Mutating a nanobody against translation initiation factor IF-1

The target is translation initiation factor IF-1: MSQNKDLERTGIVVESLPNIMFRVKLEPVSGQEEGEEILTYLSGKMRLHRIRVLVGDKVLLELEPYGGKARIIKRL

The starting nanobody, numbered sequentially and not by an antibody scheme, is: DVQLVESGGGVVQPGGSLRLSCVASGYSISTFFVGWYRQAPGKEREKVAHIYVGGITDYADSAKGRFTISRDESKNTVYLQMNSLRPEDTAAYYCRADDPDSDDSYWGQGTLVTVSS

Modelled complex:
Amino acid sequence: MSQNKDLERTGIVVESLPNIMFRVKLEPVSGQEEGEEILTYLSGKMRLHRIRVLVGDKVLLELEPYGGKARIIKRL
Amino acid sequence: DVQLVESGGGVVQPGGSLRLSCVASGYSISTFFVGWYRQAPGKEREKVAHIYVGGITDYADSAKGRFTISRDESKNTVYLQMNSLRPEDTAAYYCRADDPDSDDSYWGQGTLVTVSS
């Protein structure tokens, strides 16, 4: 996971959901799909440090190669 | 330690149904993200479905409309109900649990599903 920098993406929070979950609109990369919204959750580390995320915030996401879960790891 | 044991796999005809079970021990499934993944011979492992804390579900396109993930907290068990099965659903199915607080993940040993006439 941490070795795969290609699995880090940025996006804008578009919806806050229950249970520390958020819908995020991915920022496109060159030649890639634009405007995709994905389901994400706030990382355990951010929750431990009580970092809040709001609609409109830019965030760094960690994705999984198998189409698995997407995690917010940093507020930008 | 968290342990996950899958069951319910088998051989079924196209159009048939199976229900997979994933029994967790060591922790309550109500606090974990739980998902089903599958790996067909010669292919990469792929997500089938997730159920998150609070009950939000997420499905791969290949599973939508045919498969349902659910949980029974009283039995510490997560299910995958698979309907309208097709030969391309043939794979080993794995249960995975993720602790959102520690970022730890746990895998079951897998259960084999074969869909053939």

Every structure and outcome here is computed, and no binding has been measured.

What does F33M do in the binder's CDR1 loop, where Phe33 rests against the target's Tyr41 and Lys69?

Result: Predicted affinity is about the same, so the starting design remains the incumbent, the best so far. Methionine keeps both contacts, suggesting that they do not require a ring.

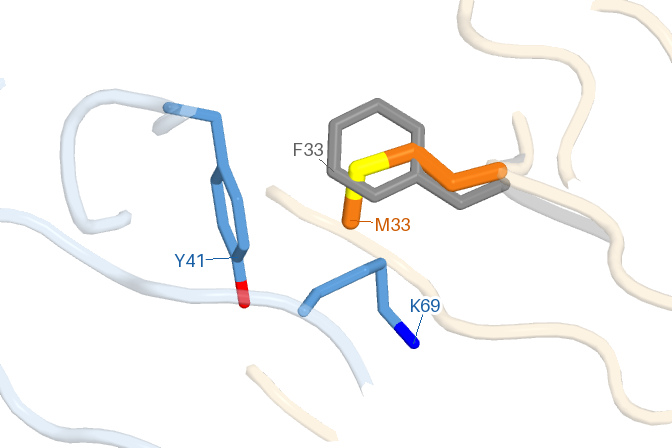
F33M beside target Tyr41 and Lys69, with the old side chain gray, the new one orange and target residues blue. Dashes in these pictures mark polar contacts in a single prediction; the discussion ignores those that don't recur across predictions.

What about F33V+D98E+S105N? Besides Phe33, this changes two CDR3 residues: Asp98, which forms a salt bridge with target Lys69, and Ser105, which grazes that lysine.

Result: Predicted affinity falls, and the binder cannot be placed reliably. A smaller side chain at 33 or a longer acid at 98 may fit poorly around the lysine.

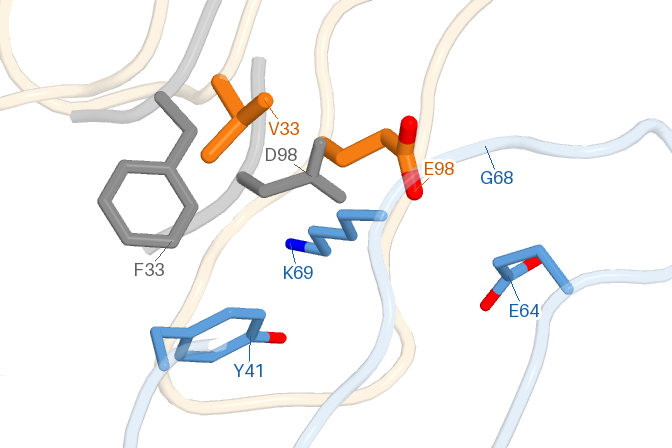
D98E and F33V with target Tyr41, Glu64, Gly68 and Lys69.

How does CDR3 respond to R96V+P100Y? Arg96 pairs with target Glu64 but sits near the like-charged Lys69, while Pro100 makes a backbone hydrogen bond with target Gly44.

Result: The pair is predicted to be tolerated, without displacing the incumbent. Val96 has no lasting contact, the Tyr100 backbone bonds to target Arg47, and binder Tyr37 gains a hydrogen bond to target Glu64. Gains and losses may cancel.

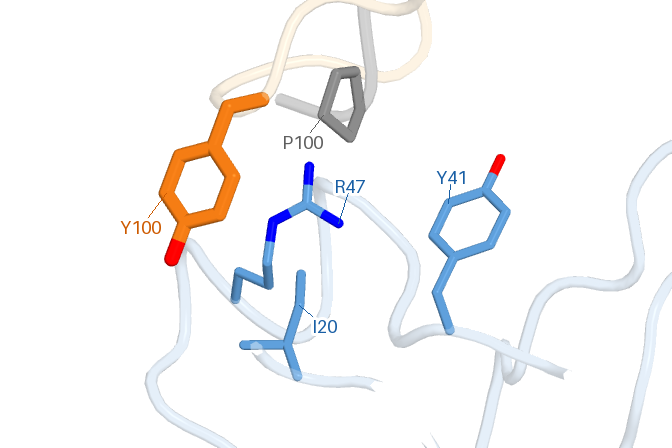
P100Y with target Ile20, Tyr41 and Arg47.

What follows from F33D+V34M+V53I? Phe33 lies against target Tyr41 and Lys69, Val34 has no consistent partner, and Val53 in CDR2 brushes target Asn19.

Result: This design is computed to be unfavorable, and its binding mode is uncertain. Aspartate may be costly in a place that held a nonpolar ring, even with a lysine nearby, but the other mutations could contribute.

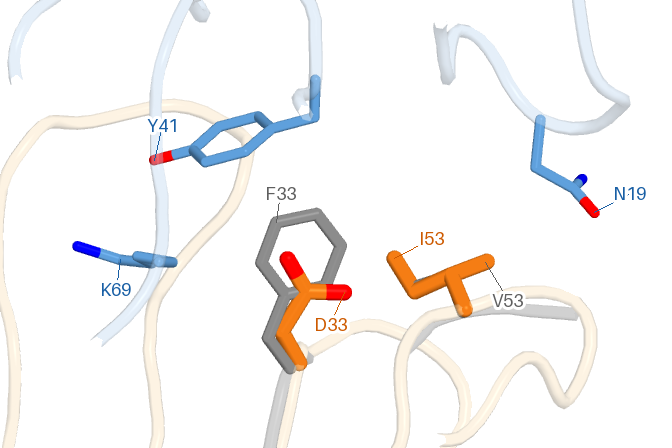
F33D and V53I laid onto the incumbent's pose, near target Asn19, Tyr41 and Lys69.

What happens with Y52Q in CDR2, where Tyr52 packs against the target's Met21 and Leu39?

Result: Predicted affinity is lower, with no dependable model of the complex. Flexible, polar glutamine probably covers these hydrophobic residues less well than a flat ring.

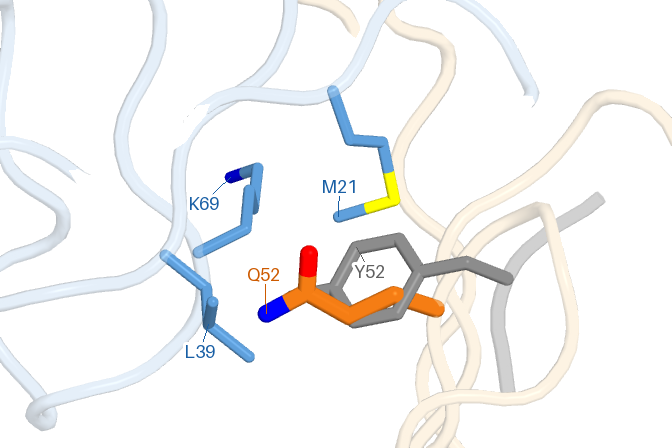
Y52Q with target Met21, Leu39 and Lys69.

And Y52S, which puts a small side chain against the same target pair?

Result: Predicted affinity again falls, and the binder's position is unresolved. Serine offers a hydroxyl without the ring, which suggests that tyrosine's reach and surface matter.

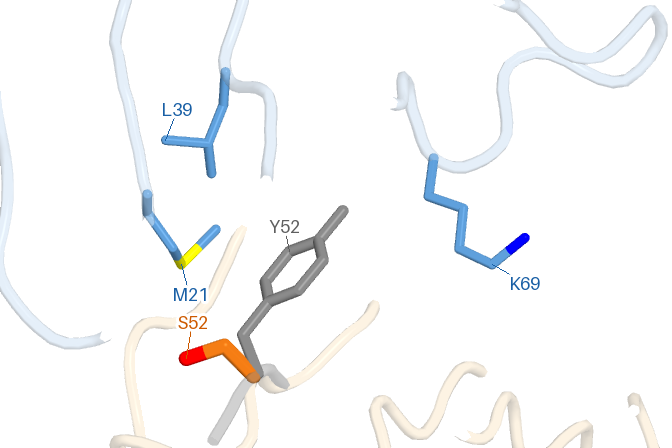
Y52S overlaid on the incumbent's pose, with target Met21, Leu39 and Lys69.

How does I56L+R96I+D101G fare? Ile56 in CDR2 touches target Met21, while Arg96 and Asp101 form salt bridges with target Glu64 and Arg47, respectively.

Result: The combination is predicted to be damaging and yields no trustworthy arrangement. Removing both charged side chains is a plausible cause, though no mutation is tested alone.

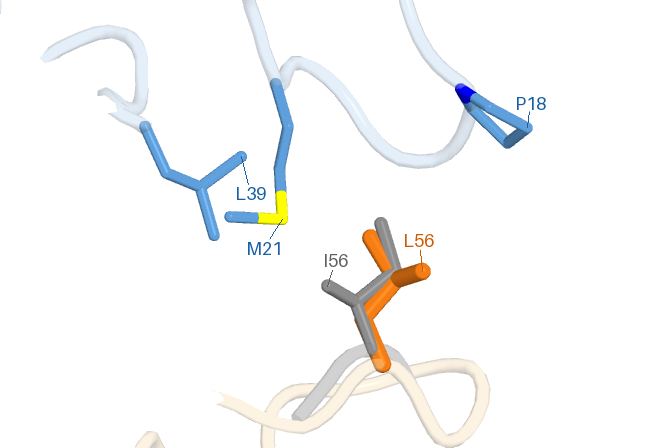
I56L placed on the incumbent's pose, beside target Pro18, Met21 and Leu39.

What does P100W do, replacing the proline whose backbone bonds to target Gly44?

Result: Predicted affinity rises, making this the new incumbent. Trp100 lies against target Arg47 and hydrogen bonds to it through the backbone. Aromatic rings pair well with arginine, which here may outweigh the loss of binder Asp101's salt bridge to that residue. Binder Phe32 also takes over from Phe33 against target Tyr41.

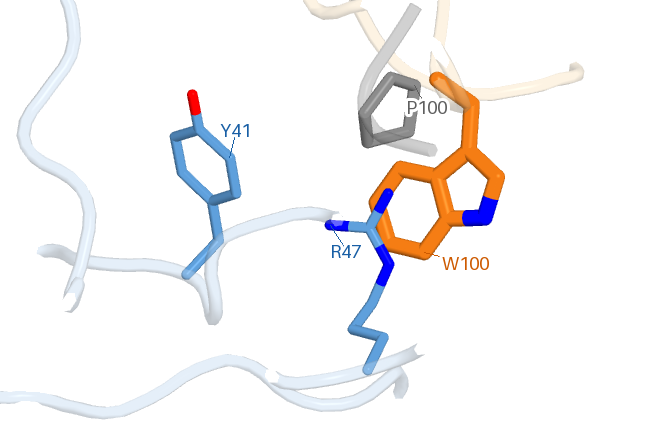
P100W with target Tyr41 and Arg47.

Where does H50Y+D98N lead? His50 in CDR2 sits against target Gly68 and Lys69, and Asp98 pairs with that lysine while lying near the target's negative Glu64.

Result: Predicted affinity is lower, and no convincing complex emerges. Tyrosine may crowd the target's glycine, or the missing charge may matter in this setting.

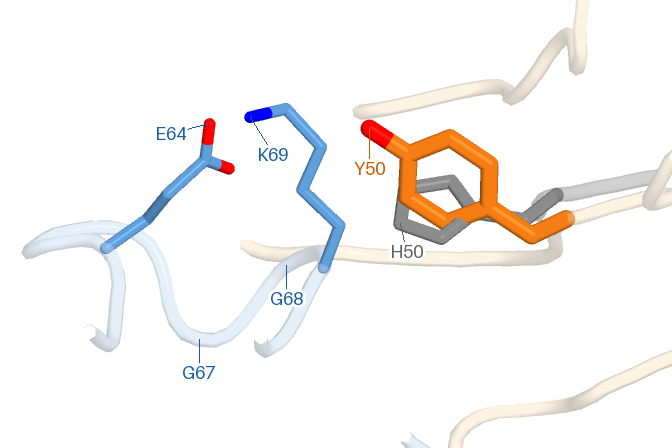
H50Y with target Glu64, Gly67, Gly68 and Lys69.

What is the effect of F33I+G54R? Phe33 now leans on target Lys69, and Gly54 in CDR2 just reaches target Asn19.

Result: Predicted affinity falls sharply, leaving no reliable contacts to inspect. Glycine allows backbone shapes that arginine disfavors, so loop strain is possible, as is a poor fit for branched isoleucine.

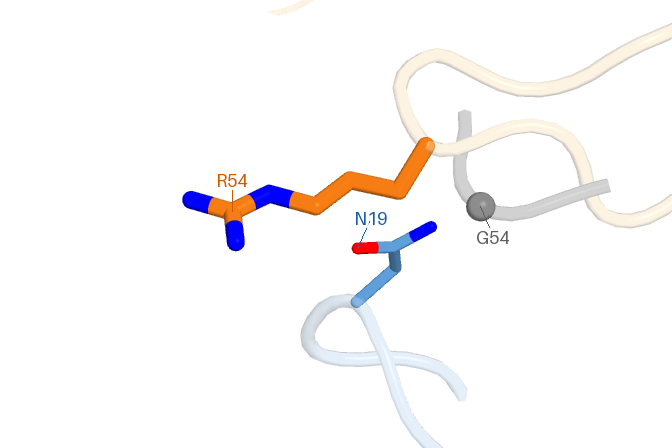
G54R beside target Asn19.

What about F33L+V53W+D98N? In the incumbent, Phe33 and Asp98 both engage target Lys69, and Val53 rests on target Asn19.

Result: The design is computed to be favorable, and all three mutations carry forward. Leu33 touches target Tyr41 and Lys69, Trp53 and Tyr52 also meet that tyrosine, and Asn98 stays against the lysine without a salt bridge. Fuller packing around target Tyr41 may explain the gain. D98N appeared in a losing design too, so its own contribution is unclear.

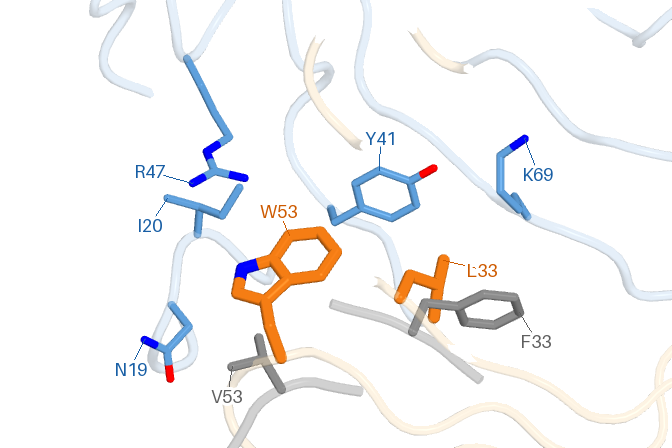
V53W and F33L with target Asn19, Ile20, Tyr41, Arg47 and Lys69.

How does R96Y+W100P compare? Arg96 bridges to target Glu64 while pressing against the positive Lys69, and Trp100, here returned to proline, lies on target Arg47.

Result: Predicted affinity is much higher, and this design becomes the incumbent. Tyr96 only skims target Glu64 and Lys69, while Pro100 meets target Tyr41 and bonds through its backbone to Arg47. Since tryptophan beat proline earlier, Tyr96 may drive the gain, but the surroundings have changed and neither mutation is isolated.

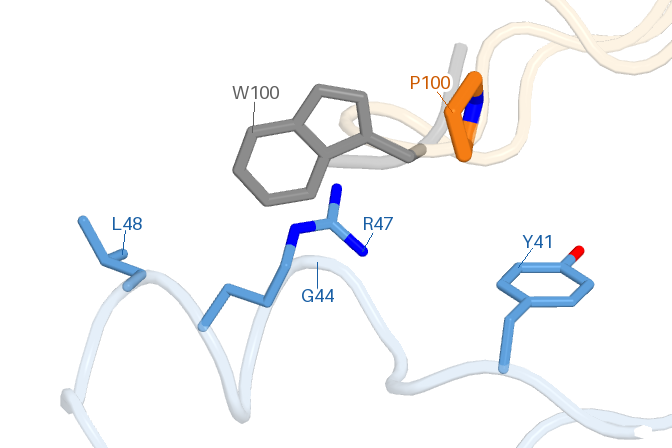
W100P with target Tyr41, Gly44, Arg47 and Leu48.

What comes of Y52N+N98S? Tyr52 now spans target Met21, Leu39 and Tyr41, and Asn98 contacts target Lys69.

Result: The pair is predicted to be very damaging, with no clear placement of the binder. Losing the ring at 52 is the likely cause given the earlier substitutions, although Ser98 may add to it.

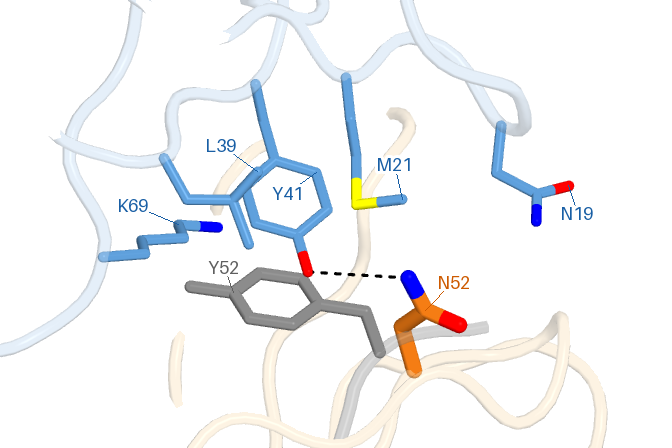
Y52N with target Met21, Leu39, Tyr41 and their neighbors.

What does D58A change, shortening a CDR2 aspartate that lies against target Leu39?

Result: Predicted affinity falls. Ala58 scarcely reaches the leucine, so the aspartate seems to supply useful packing despite its charge.

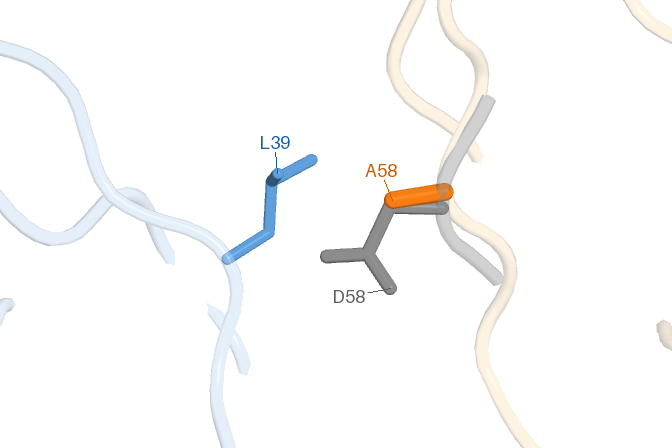
D58A beside target Leu39.

How does Y52M+Y96N+P100G turn out? Tyr52 covers target Met21, Leu39 and Tyr41, Tyr96 grazes target Glu64 and Lys69, and Pro100 contacts target Tyr41 and Arg47.

Result: This design is computed to be strongly unfavorable, and its geometry is uncertain. It removes two aromatic rings and probably loosens CDR3, any of which could be responsible.

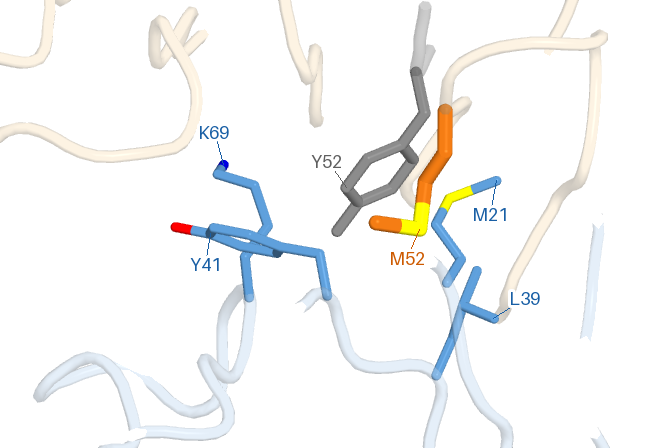
Y52M with target Met21, Leu39, Tyr41 and Lys69.

What happens with Y52R+Y96F? It replaces the tyrosine on the target's hydrophobic patch and removes the hydroxyl from the one near target Glu64 and Lys69.

Result: Predicted affinity is far lower, and the complex is poorly defined. A charge against target Met21 and Leu39 seems the likelier problem, though Phe96 cannot be cleared.

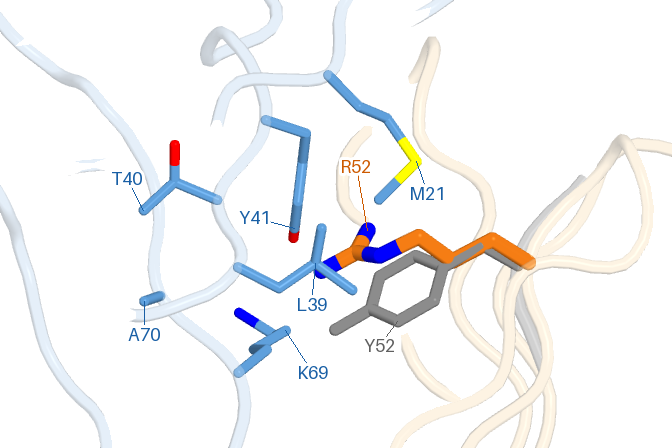
Y52R superimposed on the incumbent's pose, with target Met21, Leu39, Tyr41 and Lys69.

What does Y96N do alone, at a position in light contact with target Glu64 and Lys69?

Result: Predicted affinity falls steeply. Asn96 makes no stable contact, and the interface shifts, with binder Tyr52 leaving target Tyr41 and binder Ile56 leaving target Leu39. The faint contacts of Tyr96 do not explain so large a loss. Its ring may support the binder's loops, since merely being uncharged is evidently not enough.

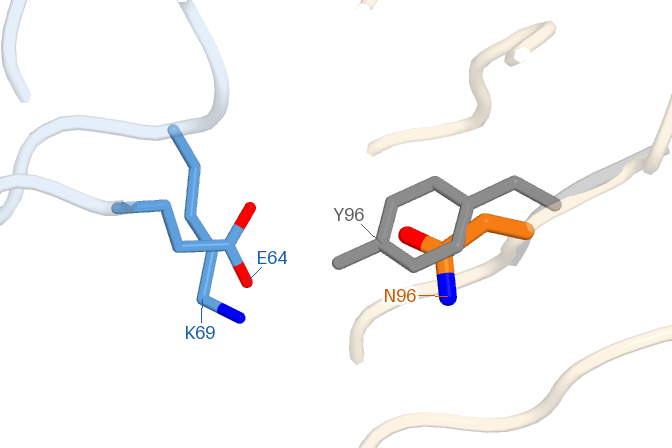
Y96N with target Glu64 and Lys69.

And Y52K, which puts lysine where the ring meets target Met21, Leu39 and Tyr41?

Result: The mutation is predicted to be severely damaging, and no credible binding mode appears. Lysine probably lacks the breadth to cover this patch, and its charge would be costly to bury.

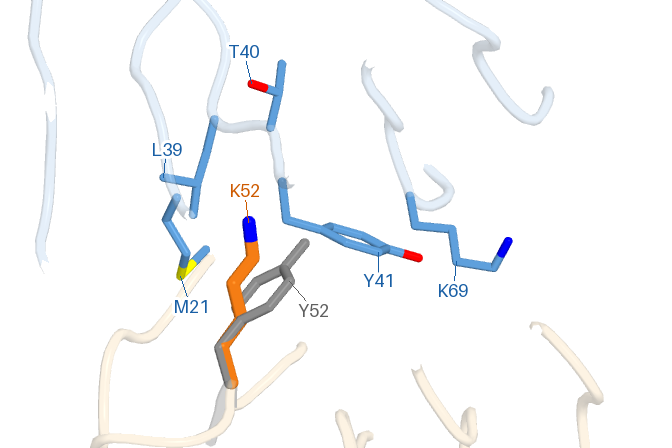
Y52K laid onto the incumbent's pose, with target Met21, Leu39, Tyr41 and Lys69.

The best design overall carries F33L+V53W+R96Y+D98N, with position 100 back at proline. Its predicted affinity is far higher than the starting nanobody's, and its interface is modelled with moderate confidence. Its sequence is: DVQLVESGGGVVQPGGSLRLSCVASGYSISTFLVGWYRQAPGKEREKVAHIYWGGITDYADSAKGRFTISRDESKNTVYLQMNSLRPEDTAAYYCYANDPDSDDSYWGQGTLVTVSS

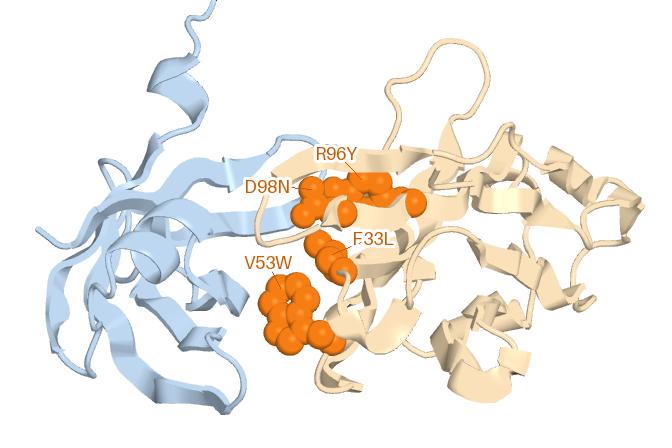
The final complex, with the target pale blue, the binder pale orange and side chains that differ from the start as orange spheres.

Against IF-1, the predictions favor broad nonpolar coverage of target Met21, Leu39 and Tyr41. Binder Tyr52 is central, flanked by Ile56, Asp58 and Trp53, which also bonds to the backbone of target Asn19. Around target Lys69, they favor a nonpolar residue at binder position 33, such as leucine, methionine or phenylalanine, and tyrosine at 96 despite its slight contact. His50 and Asn98 also touch that lysine, though neither is tested alone.

Polar contacts complete the modelled interface. Binder Asp101 and the Pro100 backbone hold target Arg47, binder Asp103 pairs with target Lys69 and Arg71, and framework Lys47 bonds to the target backbone at Tyr66 and Gly67. The predictions argue against polar or charged nonaromatic replacements for binder Tyr52, alanine at 58 and asparagine at 96. Valine, isoleucine or aspartate at 33, tyrosine at 50 and arginine at 54 also merit caution, although that evidence comes only from combined mutations.